# Reading a Minibinder Interface on a Metallo-Beta-Lactamase Domain

A histidine sits at the heart of this site, one of the residues that hold metal in the metallo-beta-lactamase fold. Around it lie exposed aromatic rings, a cluster of positive charges on one side and a run of negative charges on the other. The target is a metallo-beta-lactamase domain-containing protein from Bacillota, and the binder is a minibinder of 84 residues. The structures and the outcomes below all came from a computer model; nothing was measured in a laboratory.

Target sequence: MKVTYLNHSGFLLELEDCYIIFDYYRGELPPLNKEKEVFVFCSHVHADHYNPKIFSLLDGQGISYQAVLANDIRDKKRLSEIRHCFVEADKSYPLDHGIQLETLLSNDSGVALILKTKEGSIYHAGDLNDWYWEGDPEEDNRRLREIYHREIGRIKGRHFDLAFVPLDPRLEAHYADGILYFLENVDCDAIFPMHYWGEPAVIQRFITEYPEYRSRIKNTETAKGEEL

Starting design: QEERRRRRRLRALIDRIERAERRLLEVSSDDDEAEDLLDQYRDAWDDFQQAAVRAPDRDSRERARQFRREQYRMYRRLVERFLQ

The two are predicted to dock like this:
């Protein structure tokens, strides 16, 4: 399974039988094999996780694709011409190519995505994270944290071969709270930190502060068809 | 000097976001300009987030947090309007 970082929370995965794209925002697609179908996953409607330009890019390569969209995405005009399905939180969906999708509730709209494939298990958080903002009301911060802990609790002890997890330096002193909770409760072989707004130094900051996790943390910026 | 440059950048990006918001509120989602305006809005937000991480002092960081908190509701509203 090969991993390519596109931008922000957007990734391209190449499997034996298909491609998976998560949360396209920006960036160019590499040339794709026209014999493989693409699944386009969008975790929620926010502009940094759903950019319908992805469909034009795939059309431009002549690639067959289908979209799997959180149900807050209601781009009816565009989607009327696209094979697609909507998904809700806390559900399971069988997909083509032997892929099983499970969803968690995101505390910042939409879903987190869990894929079981023939080649391994994959977690993409979307915007599910410990969003604890300095200066926000404590009650609001605690509520978001409680939701995050509850949803990760639903997958406690599960194993993933691959995870895409927010590590957002805007959270300042709280920047690592989310990824640490994930690491403490979920077994994962490779984690690609994401959602860092063009500040990849946050990855090195995390590894420096928490060196016990170094072997599991990937440098997202260097993922250009990285074999796993 | 570098700190003054970073403070000016942050203020300019806030101004860009606010102008883009006003423009998006004036156009319909079917308008030919809507896609380009939404792209400009996304670009300004992206640059703002990076500038906020690099804010040079406590006051600048607090202003950035306050702006994000105040504008998050509008950001969601505009995204939903243009992507529904």
């Amino acid at each position: 399974m090969k991993v390519t970082y596109l931008n922000h929370s957007g990734f391209l995965l190449e499997l034996e039988d298909c491609y998976i794209i998560f949360d396209y925002y920006r960036g160019e697609l590499p040339p794709l094999n026209k014999e493989k179908e693409v699944f386009v996953f969008c975790s929620h409607v926010h502009a940094d996780h759903y950019n319908p330009k992805i469909f034009s890019l795939l059309d431009g390569q002549g690639i067959s694709y289908q979209a799997v969209l959180a149900n807050d995405i209601r781009d009816k005009k565009r989607l009327s011409e696209i094979r697609h399905c909507f998904v809700e939180a806390d559900k399971s969906y069988p997909l083509d190519h032997g892929i099983q999708l499970e969803t968690l509730l995101s505390n910042d709209s939409g879903v987190a995505l869990i894929l079981k494939t023939k080649e391994g298990s994959i977690y993409h958080a979307g915007d599910l994270n410990d969003w604890y903002w300095e200066g926000d009301p404590e009650e609001d911060n605690r509520r978001l944290r409680e939701i995050y802990h509850r949803e990760i609790g639903r997958i406690k002890g599960r194993h993933f071969d691959l995870a895409f997890v927010p590590l957002d330096p805007r959270l300042e002193a709280h920047y690592a709270d989310g990824i640490l909770y994930f690491l403490e409760n979920v077994d994962c072989d490779a984690i690609f930190p994401m959602h860092y707004w063009g500040e990849p130094a946050v990855i090195q900051r995390f590894i420096t502060e928490y060196p016990e996790y170094r072997s599991r943390i990937k440098n997202t910026e260097t993922a250009k068809g990285e074999e796993l | 000097q570098e700190e003054r440059r970073r403070r000016r950048r942050l203020r300019a990006l806030i101004d860009r976001i606010e102008r883009a918001e006003r423009r998006l509120l004036e156009v319909s989602s079917d308008d030919d300009e809507a896609e380009d305006l939404l792209d400009q809005y996304r670009d300004a937000w992206d640059d703002f987030q990076q500038a906020a991480v690099r804010a040079p002092d406590r006051d600048s960081r607090e202003r950035a947090r306050q702006f994000r908190r105040e504008q998050y509701r509008m950001y969601r509203r505009l995204v939903e309007r243009f992507l529904q």

The histidine is the target's His46. Its aromatic neighbors include Tyr25, Tyr50, Trp133 and Trp197. Arg74, Lys76, Lys77 and Arg78 form the positive cluster, while Glu134, Asp136, Glu172 and Glu199 supply negative charge. The starting design met this surface with its helices 2 and 3 and with the loop at its C-terminal end. Each trial below edited the best design so far, and an edit was carried forward only if the prediction improved.

## Trial 1: Leu83→Lys

The edit Leu83→Lys, in the binder's C-terminal loop, was predicted to be severely damaging, and Leu83 was kept. Leu83 had packed against the target's Tyr50 and Pro52, while its backbone hydrogen-bonded to the backbone of Asp75. With Lys83 the model did not settle on a binding arrangement it trusted, so there were no new contacts to read. A likely reason is polarity: a charged side chain is a poor replacement for a greasy one against a ring and a proline.

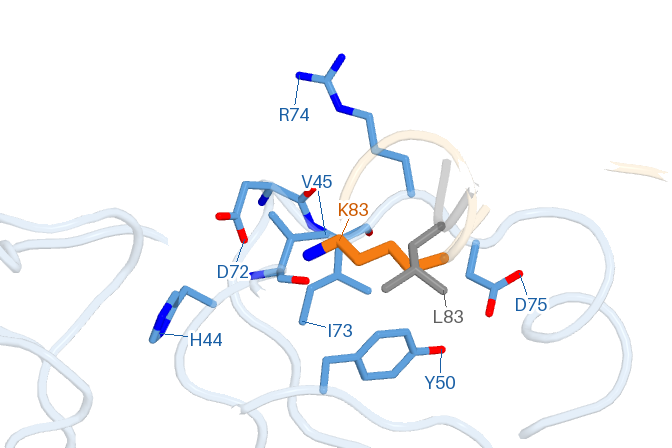
Leu83→Lys laid onto the earlier design's pose, with Tyr50, Pro52, Asp75 and nearby target residues; the old side chain is gray, the new one orange and the target's residues blue. Throughout, dashed lines are the polar contacts of just the one model drawn; only those that persist from model to model count as bonds in the text.

## Trial 2: Gln49→Ile and Val53→His

Gln49→Ile and Val53→His, both on helix 2, were tried together, and computed binding went down sharply. Neither edit was carried forward. Gln49 had hydrogen-bonded to the target's Arg170 and packed on Arg170 and Trp197. Val53 had packed on Pro169, Arg170 and Glu199. The double variant gave no reliable pose, so its contacts cannot be compared. Perhaps the larger, polar ring of histidine suited Val53's place poorly, but the pair was tested as a unit and the loss cannot be assigned to either edit.

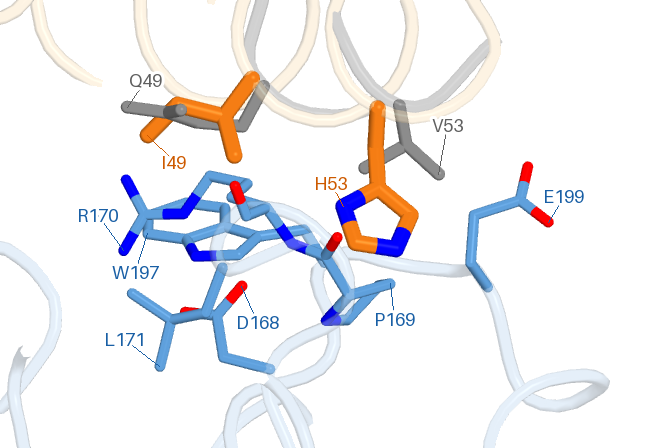
Gln49→Ile and Val53→His laid onto the earlier design's pose, with Pro169, Arg170, Trp197 and Glu199 among the target residues drawn.

## Trial 3: Gln49→Met

The edit Gln49→Met was predicted to be tolerated, with binding essentially level, so the best design so far kept Gln49. Met49 gave up the hydrogen bond to the target's Arg170 but still packed on both Arg170 and Trp197. Elsewhere, the binder's Glu35 gained a salt bridge with Arg78 and the side chain of Arg54 gained a hydrogen bond to the backbone of Gly198, while Asp46 lost its packing on Trp197. Methionine is about as long as glutamine, which probably let it cover the same two residues without the polar group.

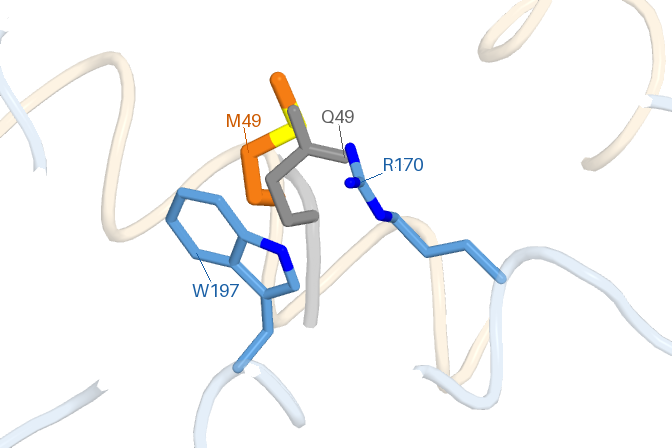
Gln49→Met beside the target's Arg170 and Trp197.

## Trial 4: Tyr72→His

The edit Tyr72→His, on helix 3, made no real difference by the score and was not kept. Tyr72 had only grazed the target's His46, and His72 held no steady contact with the target at all. A few contacts on helix 2 also disappeared: Arg42 lost its packing on Ala47 and its side-chain hydrogen bond to the backbone of Tyr50, and Asp46 lost its packing on Trp197. The flat result at position 72 is plausible because there was little contact there to lose, although the contacts do not explain why the losses on helix 2 cost nothing.

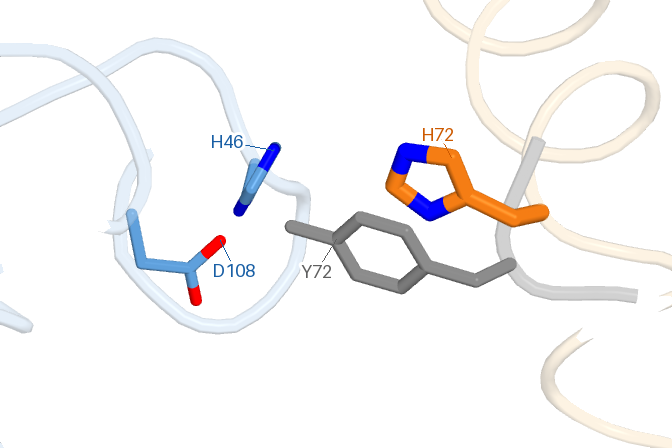
Tyr72→His near the target's His46 and Asp108.

## Trial 5: Gln49→Val

The edit Gln49→Val came out far behind in the prediction, and Gln49 stayed. This time the position was changed alone, so the predicted loss belongs to this edit. Gln49's contacts with the target's Arg170 and Trp197 had no trustworthy counterpart, because the model found no arrangement it was confident in. Size offers a reasonable explanation: valine is shorter than both glutamine and the tolerated methionine, so it probably cannot cover the same surface.

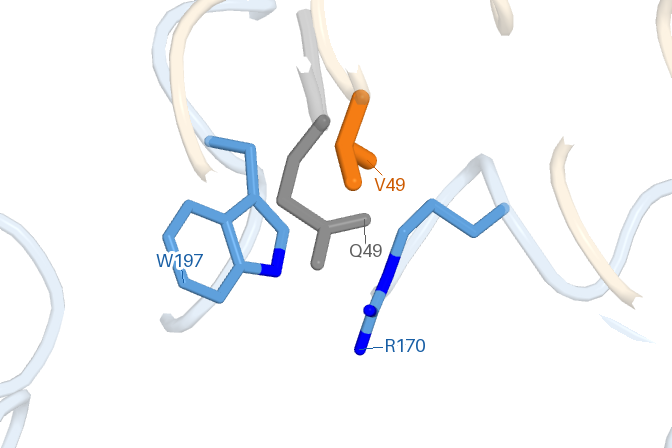
Gln49→Val laid onto the earlier design's pose, with the target's Arg170 and Trp197.

## Trial 6: Leu83→Ile

The edit Leu83→Ile left predicted binding about where it was, and Leu83 was retained. Ile83 still packed on the target's Tyr50 and Pro52, but the backbone hydrogen bond with Asp75 was gone, as was Asp46's packing on Trp197. Isoleucine is as greasy as leucine and similar in size, which may be why the exchange was nearly neutral where lysine had been so costly.

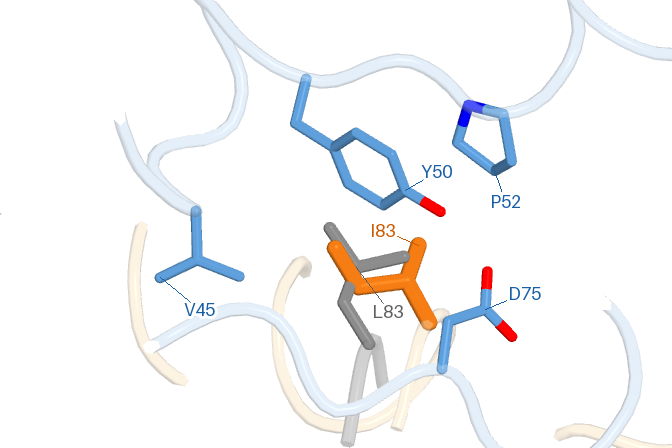
Leu83→Ile with the target's Val45, Tyr50, Pro52 and Asp75.

## Trial 7: Leu83→Tyr

The edit Leu83→Tyr was predicted to improve binding by a large margin, and it was carried forward. Tyr83 kept the packing on the target's Tyr50 and Pro52, added packing on Asp75, and preserved the backbone-to-backbone hydrogen bond with Asp75. Other contacts shifted both ways. Glu35 gained a salt bridge with Arg78 and Arg65 gained packing on Trp133, while Arg42, Asp46 and Arg76 lost their packing on Ala47, Trp197 and His46 respectively. The most likely local cause is the larger aromatic side chain, which can cover more of this patch than leucine.

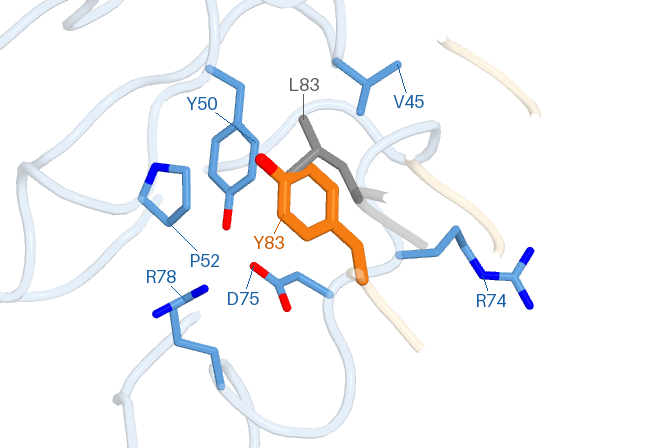
Leu83→Tyr with the target's Tyr50, Pro52, Asp75 and neighboring residues.

## Trial 8: Arg65→Tyr

The edit Arg65→Tyr, on helix 3, was predicted to impair binding severely, and Arg65 was kept. Arg65 had packed on the target's Trp133, hydrogen-bonded through its side chain to the backbone of Glu134, and formed a salt bridge with Glu172. Tyr65 instead hydrogen-bonded to the backbone of Arg170 and packed on Arg170 and Glu172. Across the interface, Arg42 lost its contacts with Tyr25. Tyrosine carries no positive charge to pair with Glu172, which probably accounts for part of the loss.

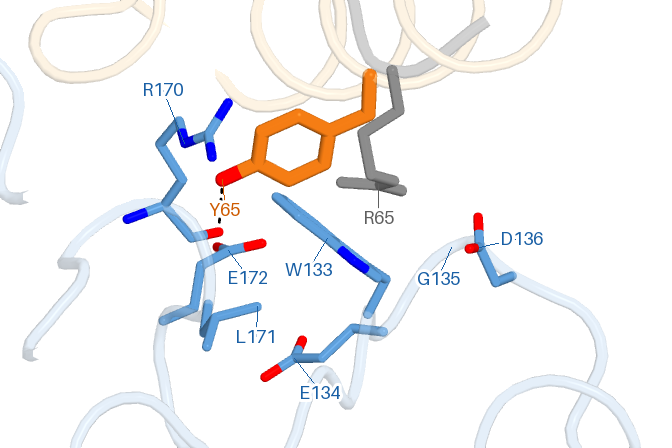
Arg65→Tyr with the target's Trp133, Glu134, Arg170 and Glu172 among the residues drawn.

## Trial 9: Arg69→Asn

The edit Arg69→Asn, one helical turn further along helix 3, was predicted to be damaging, plainly though not drastically. Arg69 therefore remained. It had formed a salt bridge with the target's Asp136, whereas Asn69 hardly reached that residue. Arg65 took over the partnership with Asp136 but gave up its own salt bridge with Glu172, and Arg42 lost its side-chain hydrogen bond to the backbone of Ala47. Asparagine is shorter and uncharged, so the likely cost was one positive charge in front of an acidic surface.

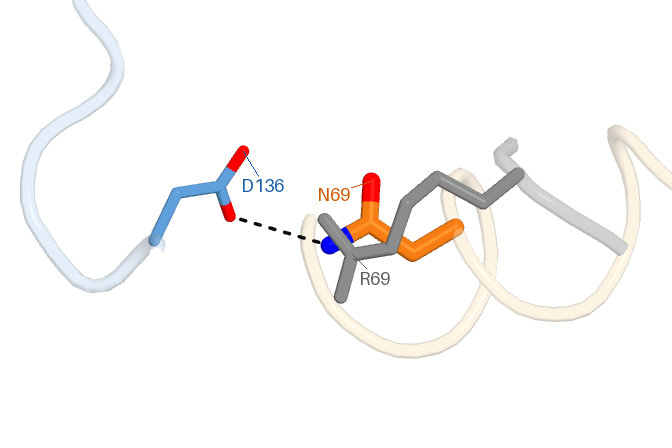
Arg69→Asn facing the target's Asp136.

## Trial 10: Arg42→Leu

The edit Arg42→Leu, on helix 2, was level with the best design so far in the prediction and was not adopted. Arg42's backbone had hydrogen-bonded to the target's Tyr25, its side chain had hydrogen-bonded to the backbones of Ala47 and Tyr50, and it had packed on Tyr25 and Asn51. Leu42 kept none of these and packed on Ala47 instead. Gln50 gained contacts with Gly198 and Glu199 and Val79 gained packing on Ala47, while three other contacts were lost, including Glu35's salt bridge with Arg78. New greasy packing may have offset the lost hydrogen bonds, but the contacts do not settle it.

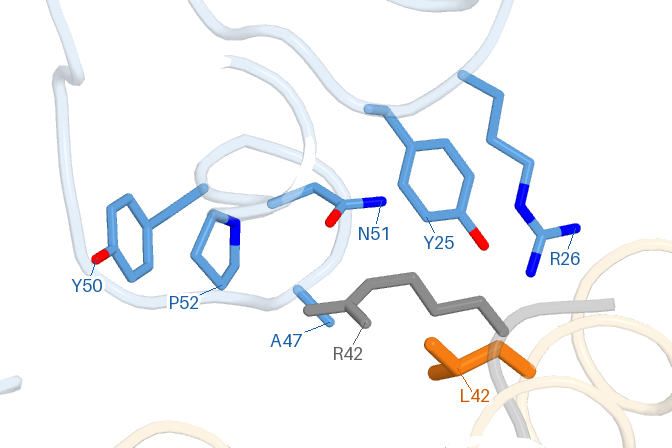
Arg42→Leu with the target's Tyr25, Ala47, Tyr50 and Asn51 among the residues drawn.

## Trial 11: Tyr72→Lys

The edit Tyr72→Lys was predicted to be advantageous, a clear gain, and it was carried forward. In the best design so far, Tyr72 had packed on the target's His46. Lys72 dropped that contact and formed a salt bridge with Asp108. Opposite charge is the probable reason: lysine brings a full positive charge to an aspartate that tyrosine could not pair with, and that the earlier histidine did not engage.

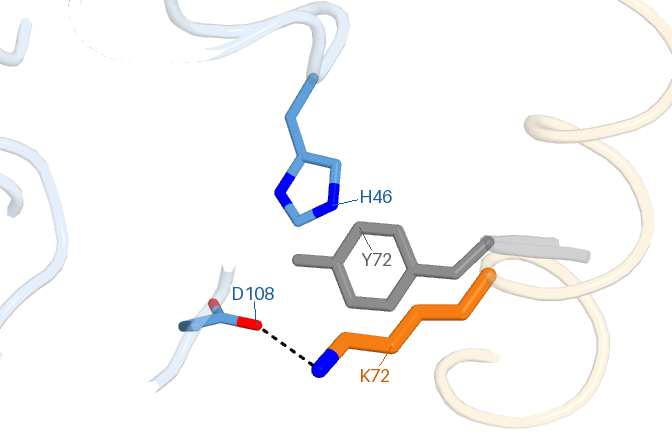
Tyr72→Lys with the target's His46 and Asp108.

## Trial 12: Arg68→Lys and Gln84→Asp

Arg68→Lys, on helix 3, and Gln84→Asp, in the C-terminal loop, were made together; the score barely moved, and neither was kept. Arg68 had packed on the target's Trp133 and bridged to Asp136, despite sitting near the like-charged Arg170. Lys68 kept only that unfavorable proximity. Gln84's backbone hydrogen bonds to the backbones of Lys76 and Lys77 gave way to a glancing approach by Asp84. Lys72 also lost its salt bridge with Asp108, while Arg65 exchanged Glu172 for Asp136. The contacts do not explain why so many losses left the prediction level, and the two edits were not separated.

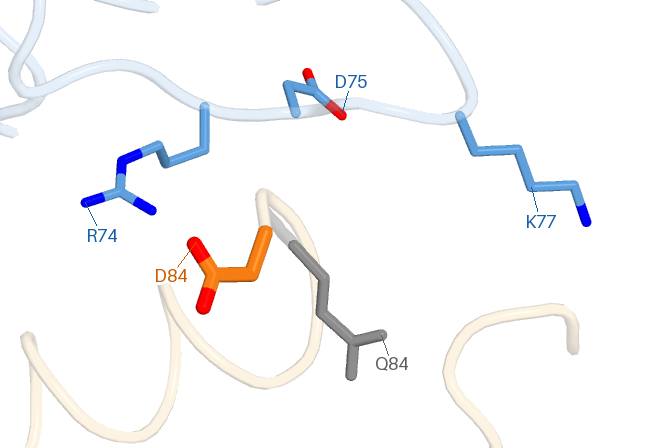
Gln84→Asp, one of this trial's two edits, near the target's Arg74, Asp75 and Lys77.

## Trial 13: Arg58→Lys

The edit Arg58→Lys, on helix 3, was predicted to be neutral, and Arg58 stayed. Neither side chain held a steady contact with the target. The swap also preserved the positive charge, so a flat result is what one would expect.

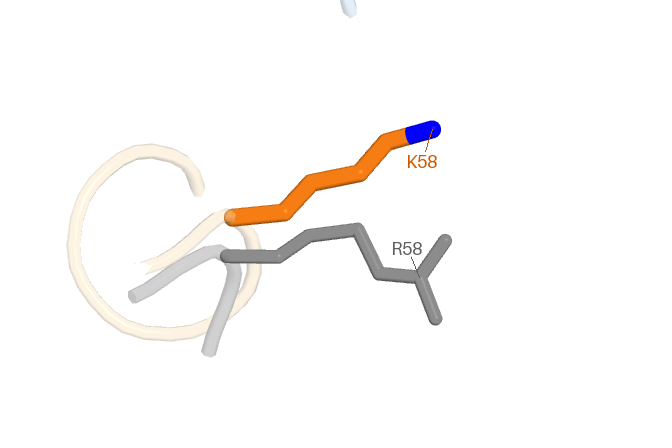
Arg58→Lys on the binder, with no target residue close enough to be drawn.

## Trial 14: Asp43→Trp and Val79→Ile

Asp43→Trp, on helix 2, and Val79→Ile, on helix 3, were tested as a pair and came out behind in the prediction, so both were dropped. Asp43 had formed a salt bridge with the target's Arg26; Trp43 merely packed on it. Ile79 kept Val79's packing on Val45 and added Ala47. Lys72 lost its salt bridge with Asp108. Losing the negative charge opposite Arg26 is a plausible contributor, but the trial cannot say which edit was responsible.

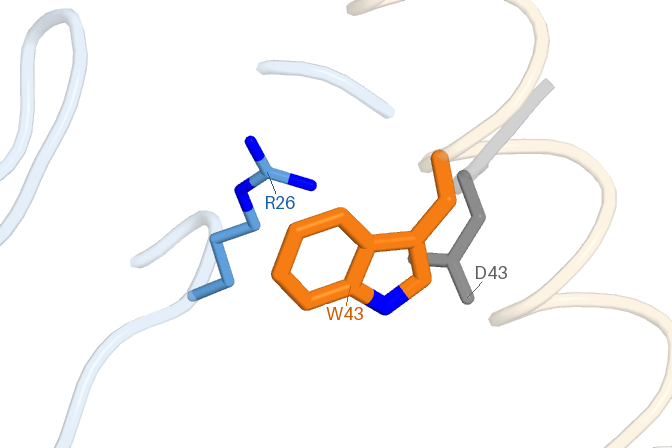
Asp43→Trp, one of this trial's two edits, beside the target's Arg26.

## Trial 15: Trp45→Tyr and Asp46→Gly

Trp45→Tyr and Asp46→Gly, neighbors on helix 2, were introduced together, and computed binding went up clearly. Both were carried forward. Trp45 had scarcely met the target's Trp197, whereas Tyr45 packed on it. Asp46 had packed on Tyr25 and Arg26, with a hydrogen bond to the first and a salt bridge to the second; Gly46 kept only a backbone hydrogen bond to Tyr25. Nearby, Gln50 exchanged its packing on Trp197 for contacts with Glu199 and a side-chain hydrogen bond to the backbone of Gly198. Removing the side chain at 46 may have given the helix room to resettle, but the pair was not split, so neither edit can claim the gain.

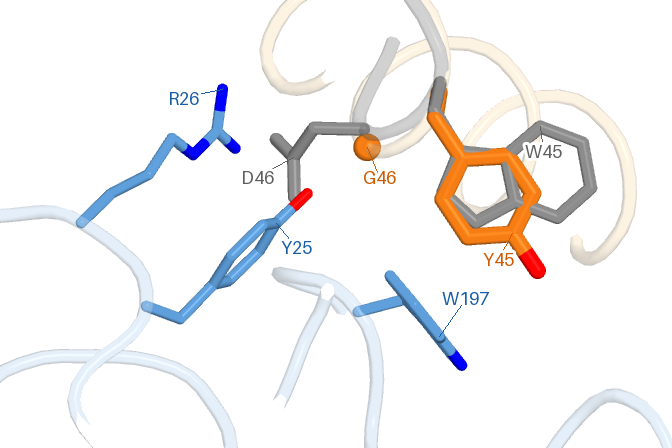
Trp45→Tyr and Asp46→Gly with the target's Tyr25, Arg26 and Trp197.

## The final design

The overall best was the design from Trial 15, which carries Leu83→Tyr, Tyr72→Lys, Trp45→Tyr and Asp46→Gly. It was predicted to be far superior to the starting design.

Final design: QEERRRRRRLRALIDRIERAERRLLEVSSDDDEAEDLLDQYRDAYGDFQQAAVRAPDRDSRERARQFRREQKRMYRRLVERFYQ

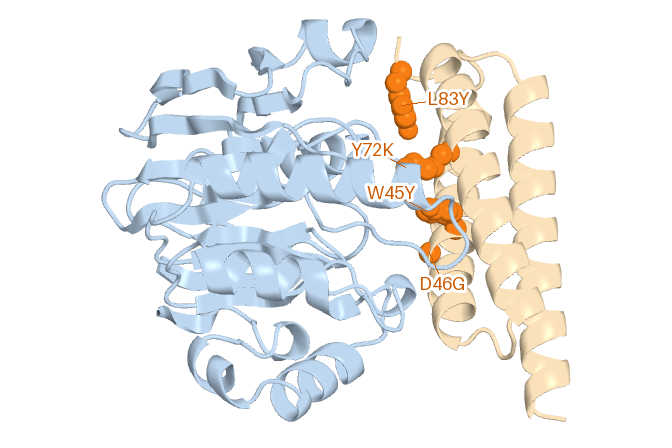
The whole final complex, with the target in pale blue, the binder in pale orange and the side chains that differ from the start as orange spheres.

## What this target wants from a binder

The predictions favor a large aromatic side chain at position 83, against the target's Tyr50, Pro52 and Asp75. Leucine and isoleucine were equivalent there, tyrosine was much better, and lysine was to be avoided.

Helix 3 needs positive charge facing the acidic side of the site. Arginine at 65 and 69 meets Glu172 and Asp136, and both uncharged replacements were predicted to hurt. Lysine at 72, opposite Asp108, was favored over tyrosine, while histidine brought no gain over tyrosine.

On helix 2, position 49 calls for a long side chain spanning Arg170 and Trp197. Glutamine and methionine both served, but valine did not; isoleucine was tried only alongside Val53→His, so its own effect is unknown. The tyrosine and glycine at 45 and 46 are best kept as a pair until they are tested apart. Keeping Asp43 opposite Arg26 is sensible but unproven, since its replacement was tested only together with Val79→Ile.

Positions 42 and 58 tolerated the single changes tried, so they offer some freedom. Arg54 with Glu199 and Arg61 with Glu172 are modelled salt bridges that no trial tested, and so they are reasonable to preserve rather than established needs.